# Side-chain substitutions in a minibinder against a Reelin domain-containing protein

The target was a Reelin domain-containing protein from Ridgeia piscesae.

Target sequence: MVIACLVILGITLGRGVHGYGNGAAHPACTHMHVAHGEYQRGPSPYSISLPDSPTKYSAANQVKLCIRASEIWRGTLVQARRADNSDIFPVGSWSEEVPADTRLMTCSIEGDSITHANTKQKDDNVCFMWQPPTEPVGDIFFIATVATTKDIWWMNLTTPQLSPEVDYGTAGGYGIHYSAVLLLLSVAMRSLF

Starting binder: MKMPPTKNALFPESEEEYEEGRRQHVRRLFEYALETGDGEFAARFAQMIANSPDFRRAFEEIQ

All structures and binding changes here came from computer modelling, and none was measured.

Design 1. Leu10→Phe altered a binder loop residue that lay against the target's Ala24, Val34, Thr76 and His116. For this variant, the predicted strength of binding grew, and it became the parent sequence. Phe10 kept those contacts and the backbone hydrogen bonds to Val34 and His116, and also reached the target's Ala28, His33, Gly75, Leu77 and Thr145. The ring probably filled a pocket that leucine had left partly empty.

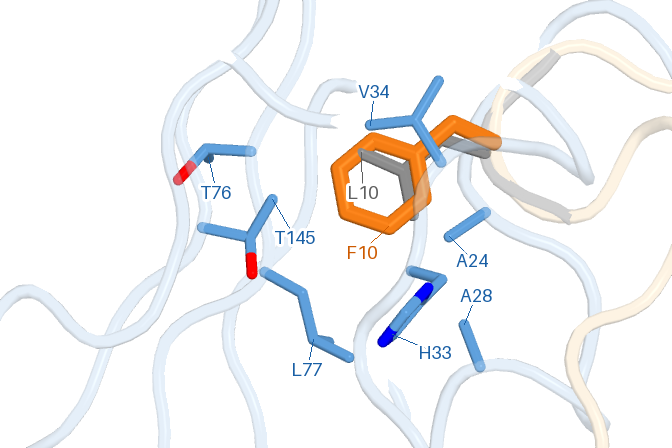
Leu10→Phe, with the old side chain gray, the new one orange and target residues, including Ala24, Val34, Thr76 and Leu77, blue. Throughout, dashed lines are the polar contacts of just the one model drawn; a bond that most other predictions lack is treated as absent in the text.

Design 2. Phe41→Tyr added a hydroxyl to a ring in the binder's second helix that touched the target's Ile88 and Phe89. By the calculation, the substitution appeared neutral, so the parent sequence stayed. Tyr41 held on to Phe89 but lost Ile88, which suggested that this contact mattered little.

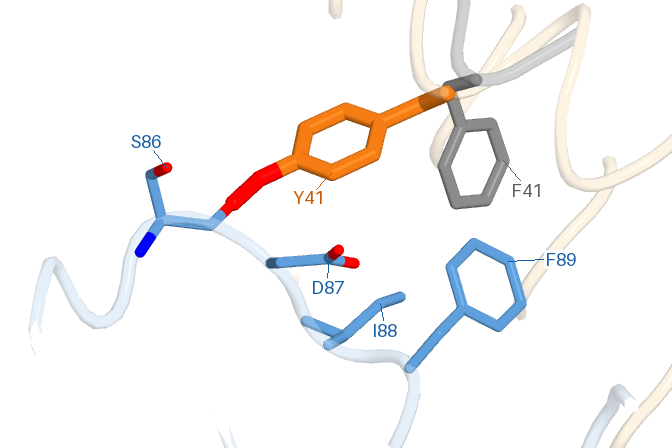
Phe41→Tyr beside target residues Asp87, Ile88 and Phe89.

Design 3. His25→Gly removed a first-helix side chain that rested on the target's His26 and Cys29 and hydrogen-bonded to the backbone of Cys107. In predicted binding, the parent sequence had a large advantage. The variant could not be placed reliably on the target. Glycine offered nothing to replace those contacts and may also have loosened the helix.

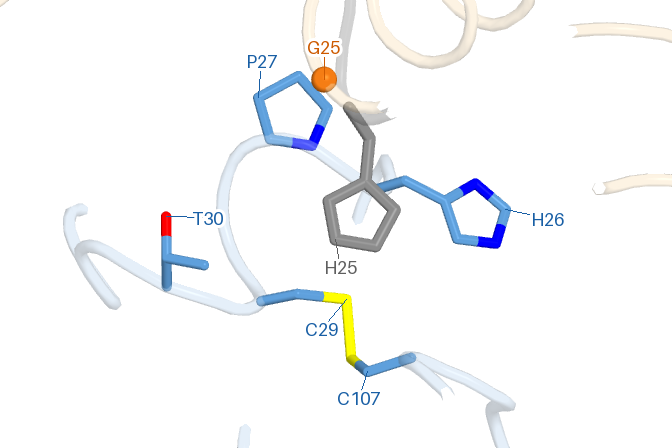
His25→Gly, laid onto the earlier design's pose, with target residues His26, Cys29 and Cys107.

Design 4. Met48→Gly stripped away a second-helix side chain that leaned on the target's Ser108. When it was introduced into the parent sequence, modelled binding declined. Gly48 only grazed Ser108, and a new contact between the binder's Gln47 and the target's Ile109 did not compensate. Methionine's reach and its preference for helices were plausibly both useful.

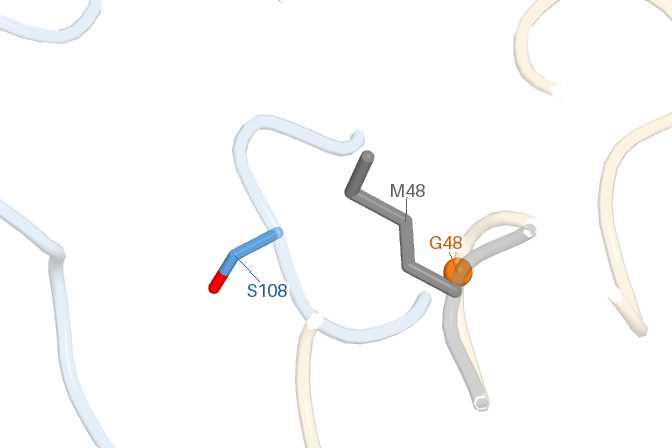
Met48→Gly near the target's Ser108, with the old binder laid onto the new pose.

Design 5. Met1→Asn, Pro12→Leu and Glu13→Ile came together, all in binder loops. Pro12 had sat against the target's Tyr20, while Glu13 only brushed Tyr20 and Met1 only brushed Ile88. Predicted binding was severely impaired. The binder shifted, leaving Leu12 against the target's His18, Ile13 just within reach of it and Asn1 without a lasting partner. Losing proline's rigidity might have moved the loop, but the effects could not be separated.

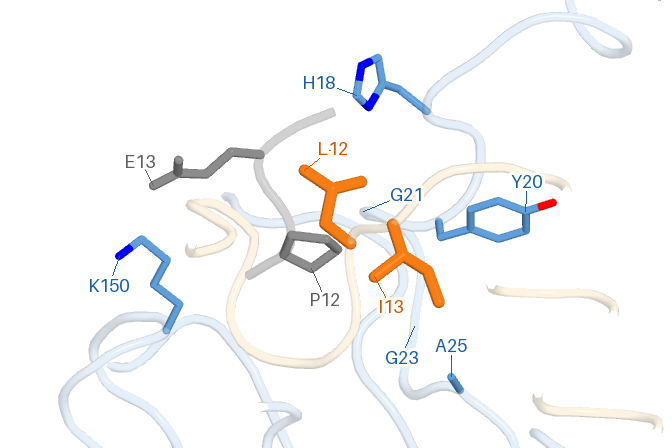
Pro12→Leu and Glu13→Ile near target residues His18, Tyr20 and Lys150.

Design 6. His25→Gln and Arg28→Trp in the first helix were combined with Phe41→Leu in the second. His25 had contacted the target's His26, Cys29 and Cys107, Arg28 had hardly reached Pro27, and Phe41 had touched Ile88 and Phe89. The computed strength of binding rose, and this became the new parent sequence. Gln25 lay against the target's His26 and Pro27 and hydrogen-bonded to Thr30, Trp28 covered Thr30 and Ile88, and Leu41 made only glancing contact. The binder's Met3 also gained the target's His31. Tryptophan's broad face may have taken over at Ile88 while glutamine supplied a polar anchor, though none of the substitutions was tested alone.

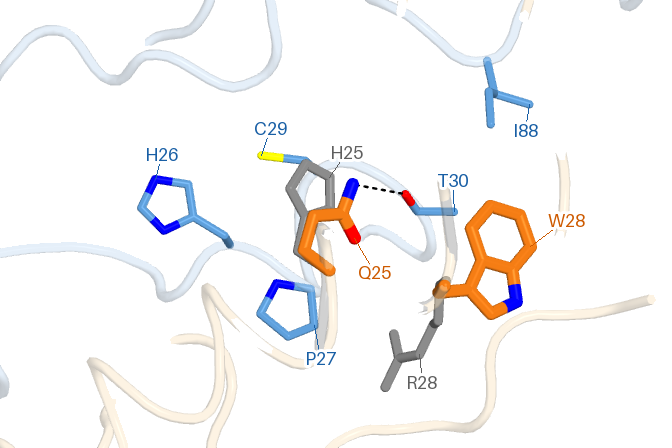
His25→Gln and Arg28→Trp with target residues His26, Pro27, Thr30 and Ile88, the old binder laid onto the new pose.

Design 7. Leu34→Arg put a charge at a first-helix position with no persistent target contact. It appeared to leave modelled binding about the same and was not kept. Arg34 found no stable partner either, which probably explained the tolerance.

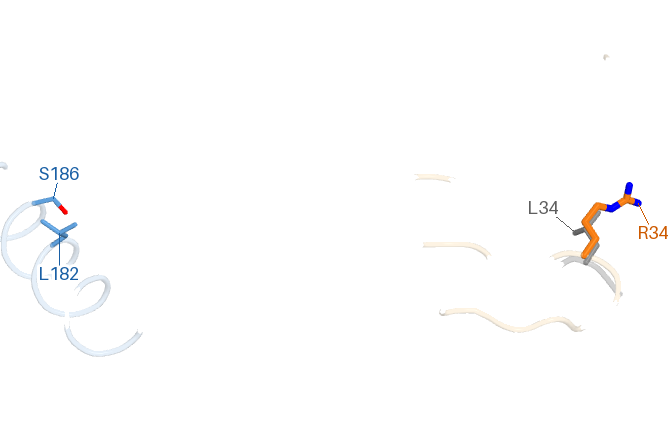
Leu34→Arg with target residues Leu182 and Ser186.

Design 8. Pro12→Asn changed only the loop proline that rested on the target's Tyr20. Against the parent sequence, the variant lost by a wide margin in predicted binding. Asn12 still touched Tyr20 and even added a backbone hydrogen bond to the target's Gly21. Other contacts came and went, with the binder's Pro5 losing the target's His36 and Gln25 losing Pro27. Together with design 5, this suggested that proline mattered for shaping the loop.

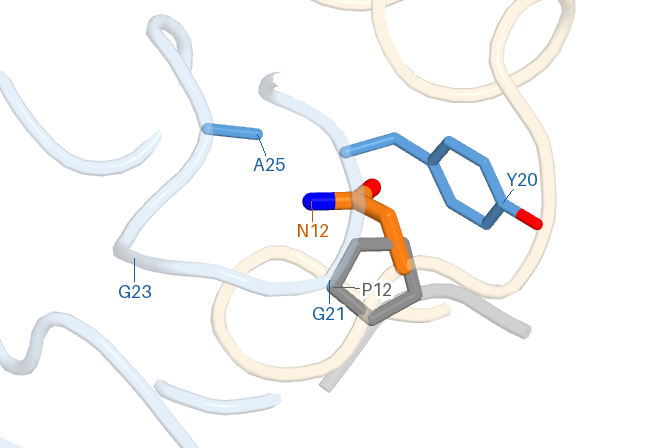
Pro12→Asn beside target residues Tyr20 and Gly21.

Design 9. Gly21→Ile placed a branched side chain in the binder's first helix, where glycine had just skimmed the target's His26 and Pro27. With this substitution, computed binding fell sharply. No dependable binding arrangement emerged. The helix likely passed too close to the target here to admit isoleucine.

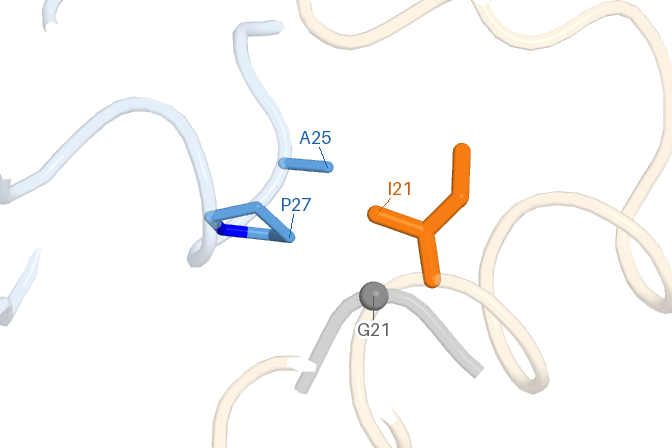
Gly21→Ile near target residues Ala25 and Pro27.

Design 10. Trp28→Leu and Phe30→Gln in the first helix came with Glu40→Met in the second. Trp28 had covered the target's Thr30 and Ile88, Glu40 had formed a salt bridge with Arg82, and Phe30 had no regular target partner. Binding was predicted to be greatly impaired. Leu28 kept only Thr30, the salt bridge vanished, and Gln30 stayed clear of the target. The binder's Met3 and Thr6 lost contacts too. Reduced hydrophobic cover, the missing charge pair or a disturbed fold could each have contributed.

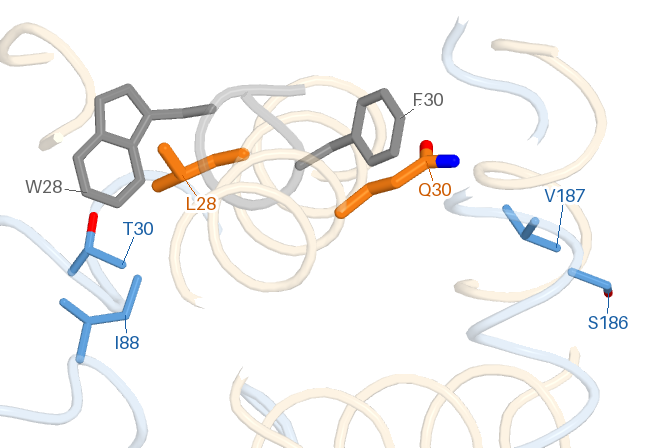
Trp28→Leu and Phe30→Gln with target residues Thr30, Ile88, Ser186 and Val187.

Design 11. Tyr18→Leu replaced a first-helix ring that lay across the target's Tyr20 and Ala25. For this variant, the expected strength of binding shrank. Leu18 reached only Ala25, and the binder's Phe55 came off the target's Thr106. Leucine was probably too short to reproduce the aromatic contact with Tyr20.

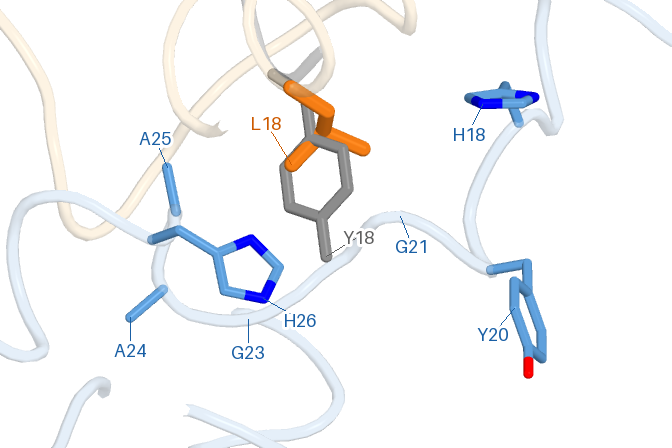
Tyr18→Leu among target residues Tyr20, Ala25 and His26.

Design 12. Lys7→Tyr, Phe55→Asn and Gln63→Val were made together. Lys7, in the binder loop, had lain against the target's His36 and hydrogen-bonded to it through the backbone. Phe55, in the third helix, had touched the target's His26, Thr106 and Cys107, while the terminal Gln63 had no settled contact. By the calculation, the set appeared to compromise binding badly. Tyr7 merely brushed Ala35 and His36, Asn55 scarcely reached Cys107, and Val63 remained unengaged. Two separate patches had thinned, and either could have caused the drop.

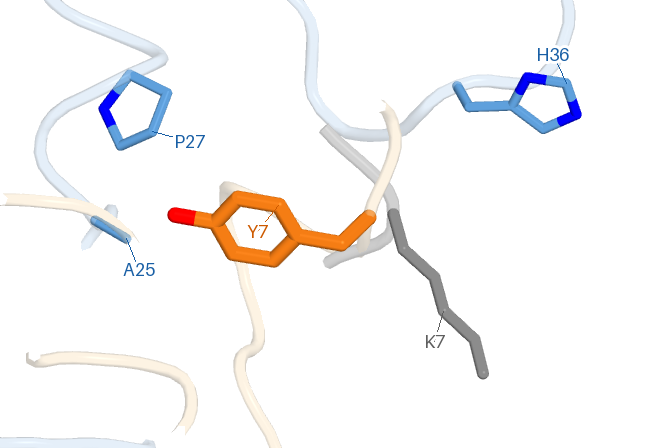
Lys7→Tyr near target residues Ala25, Pro27 and His36.

Design 13. Thr6→Lys and Ser14→Tyr in the loop accompanied Phe59→Leu in the third helix. Thr6 had touched the target's Pro27 and hydrogen-bonded to His31 and the backbone of His36. Ser14 had only grazed Tyr20, and Phe59 had no consistent target contact. The modelled comparison strongly favored the parent sequence. The variant's position on the target was uncertain. A long, charged lysine in threonine's snug site was a likely culprit, but the other substitutions could not be excluded.

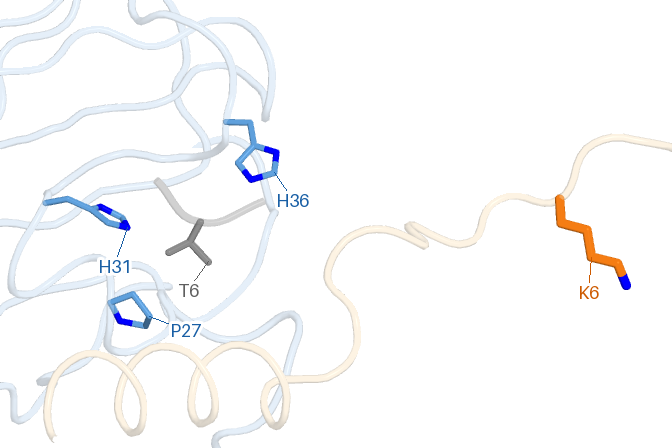
Thr6→Lys, laid onto the earlier design's pose, with target residues Pro27, His31 and His36.

Design 14. Met48→Val revisited the second-helix residue touching the target's Ser108. When it entered the parent sequence, predicted binding declined steeply. Val48 still met Ser108, and although the binder's Phe55 lost the target's Cys107, the contacts hardly explained so large a drop. Valine, like the glycine in design 4, is shorter than methionine and less suited to helices, so local structure may have suffered.

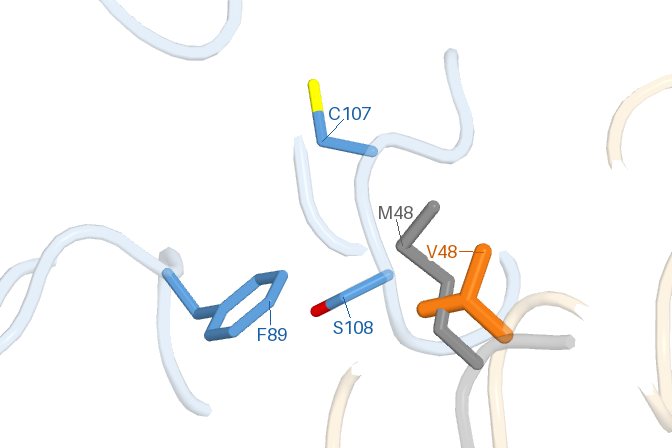
Met48→Val with target residues Phe89, Cys107 and Ser108.

Design 15. Pro5→Asn, Lys7→Ser and Leu34→Met changed two loop residues lying against the target's His36 and a helix residue with no enduring contact. Computed binding was impaired. Asn5 hydrogen-bonded to His36, Ser7 preserved lysine's contacts, and Met34 stayed uninvolved, while the binder's Met3 lost the target's Pro27. The new hydrogen bond may not have repaid the loss of proline's stiffness, though the cause was not isolated.

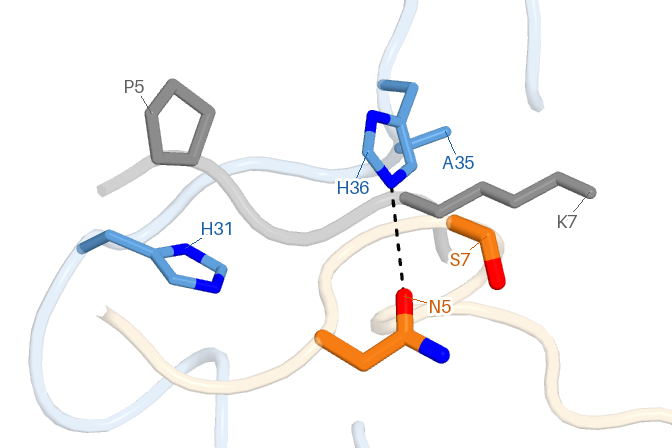
Pro5→Asn and Lys7→Ser near target residues His31, Ala35 and His36.

Design 16. Ala9→Ser and Phe10→Asn in the loop were joined by Ala42→Gly in the second helix. Ala9 had made backbone hydrogen bonds with the target's Ala25 and Val34, Phe10 had filled the pocket around Val34, Thr76 and Leu77, and Ala42 had no sustained target contact. The predicted strength of binding collapsed, and no trustworthy complex was obtained. A small polar asparagine in that pocket seemed the likeliest cause, although the other substitutions may have added to it.

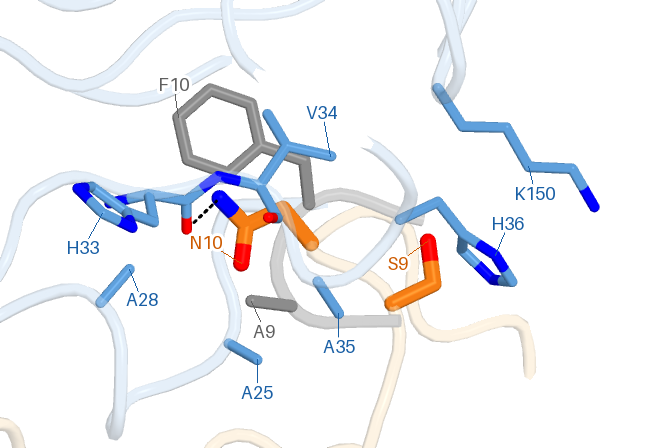
Ala9→Ser and Phe10→Asn among target residues Ala25, Ala28, His33 and Val34.

The best overall was design 6, carrying Leu10→Phe, His25→Gln, Arg28→Trp and Phe41→Leu. Its interface was modelled with confidence, and it was predicted to bind far better than the starting binder.

Final binder: MKMPPTKNAFFPESEEEYEEGRRQQVRWLFEYALETGDGELAARFAQMIANSPDFRRAFEEIQ

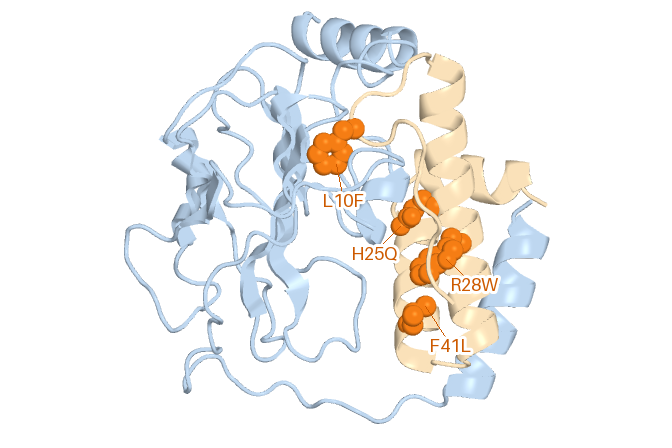
The final complex, with the target pale blue, the binder pale orange and side chains that differ from the start shown as orange spheres.

Overall, the predictions favored a binder loop that paired its backbone with the target's Ala25, Val34 and His36 and set a large aromatic side chain, Phe10, into the pocket by Thr76 and Leu77. The neighboring Phe11, never varied, lay against the target's Arg74, His116 and Ala147. The loop did best with proline at 12, and the favored design also kept Pro5, Thr6 and Lys7 near the target's His31 and His36.

In the binder's helices, the predictions favored an aromatic Tyr18 against the target's Tyr20, a tiny Gly21 by Pro27 and a long Met48 at Ser108. Combined substitutions gave weaker support for a hydrogen-bonding Gln25 at the target's Thr30, a broad Trp28 over Ile88, an acidic Glu40 facing Arg82 and an aromatic Phe55 by Cys107. Binder positions 34 and 41 tolerated some change. The things to avoid were bulk at 21, glycine at 25, short side chains at 48, loss of the proline at 12 and, more tentatively, small polar residues at 10 or 55.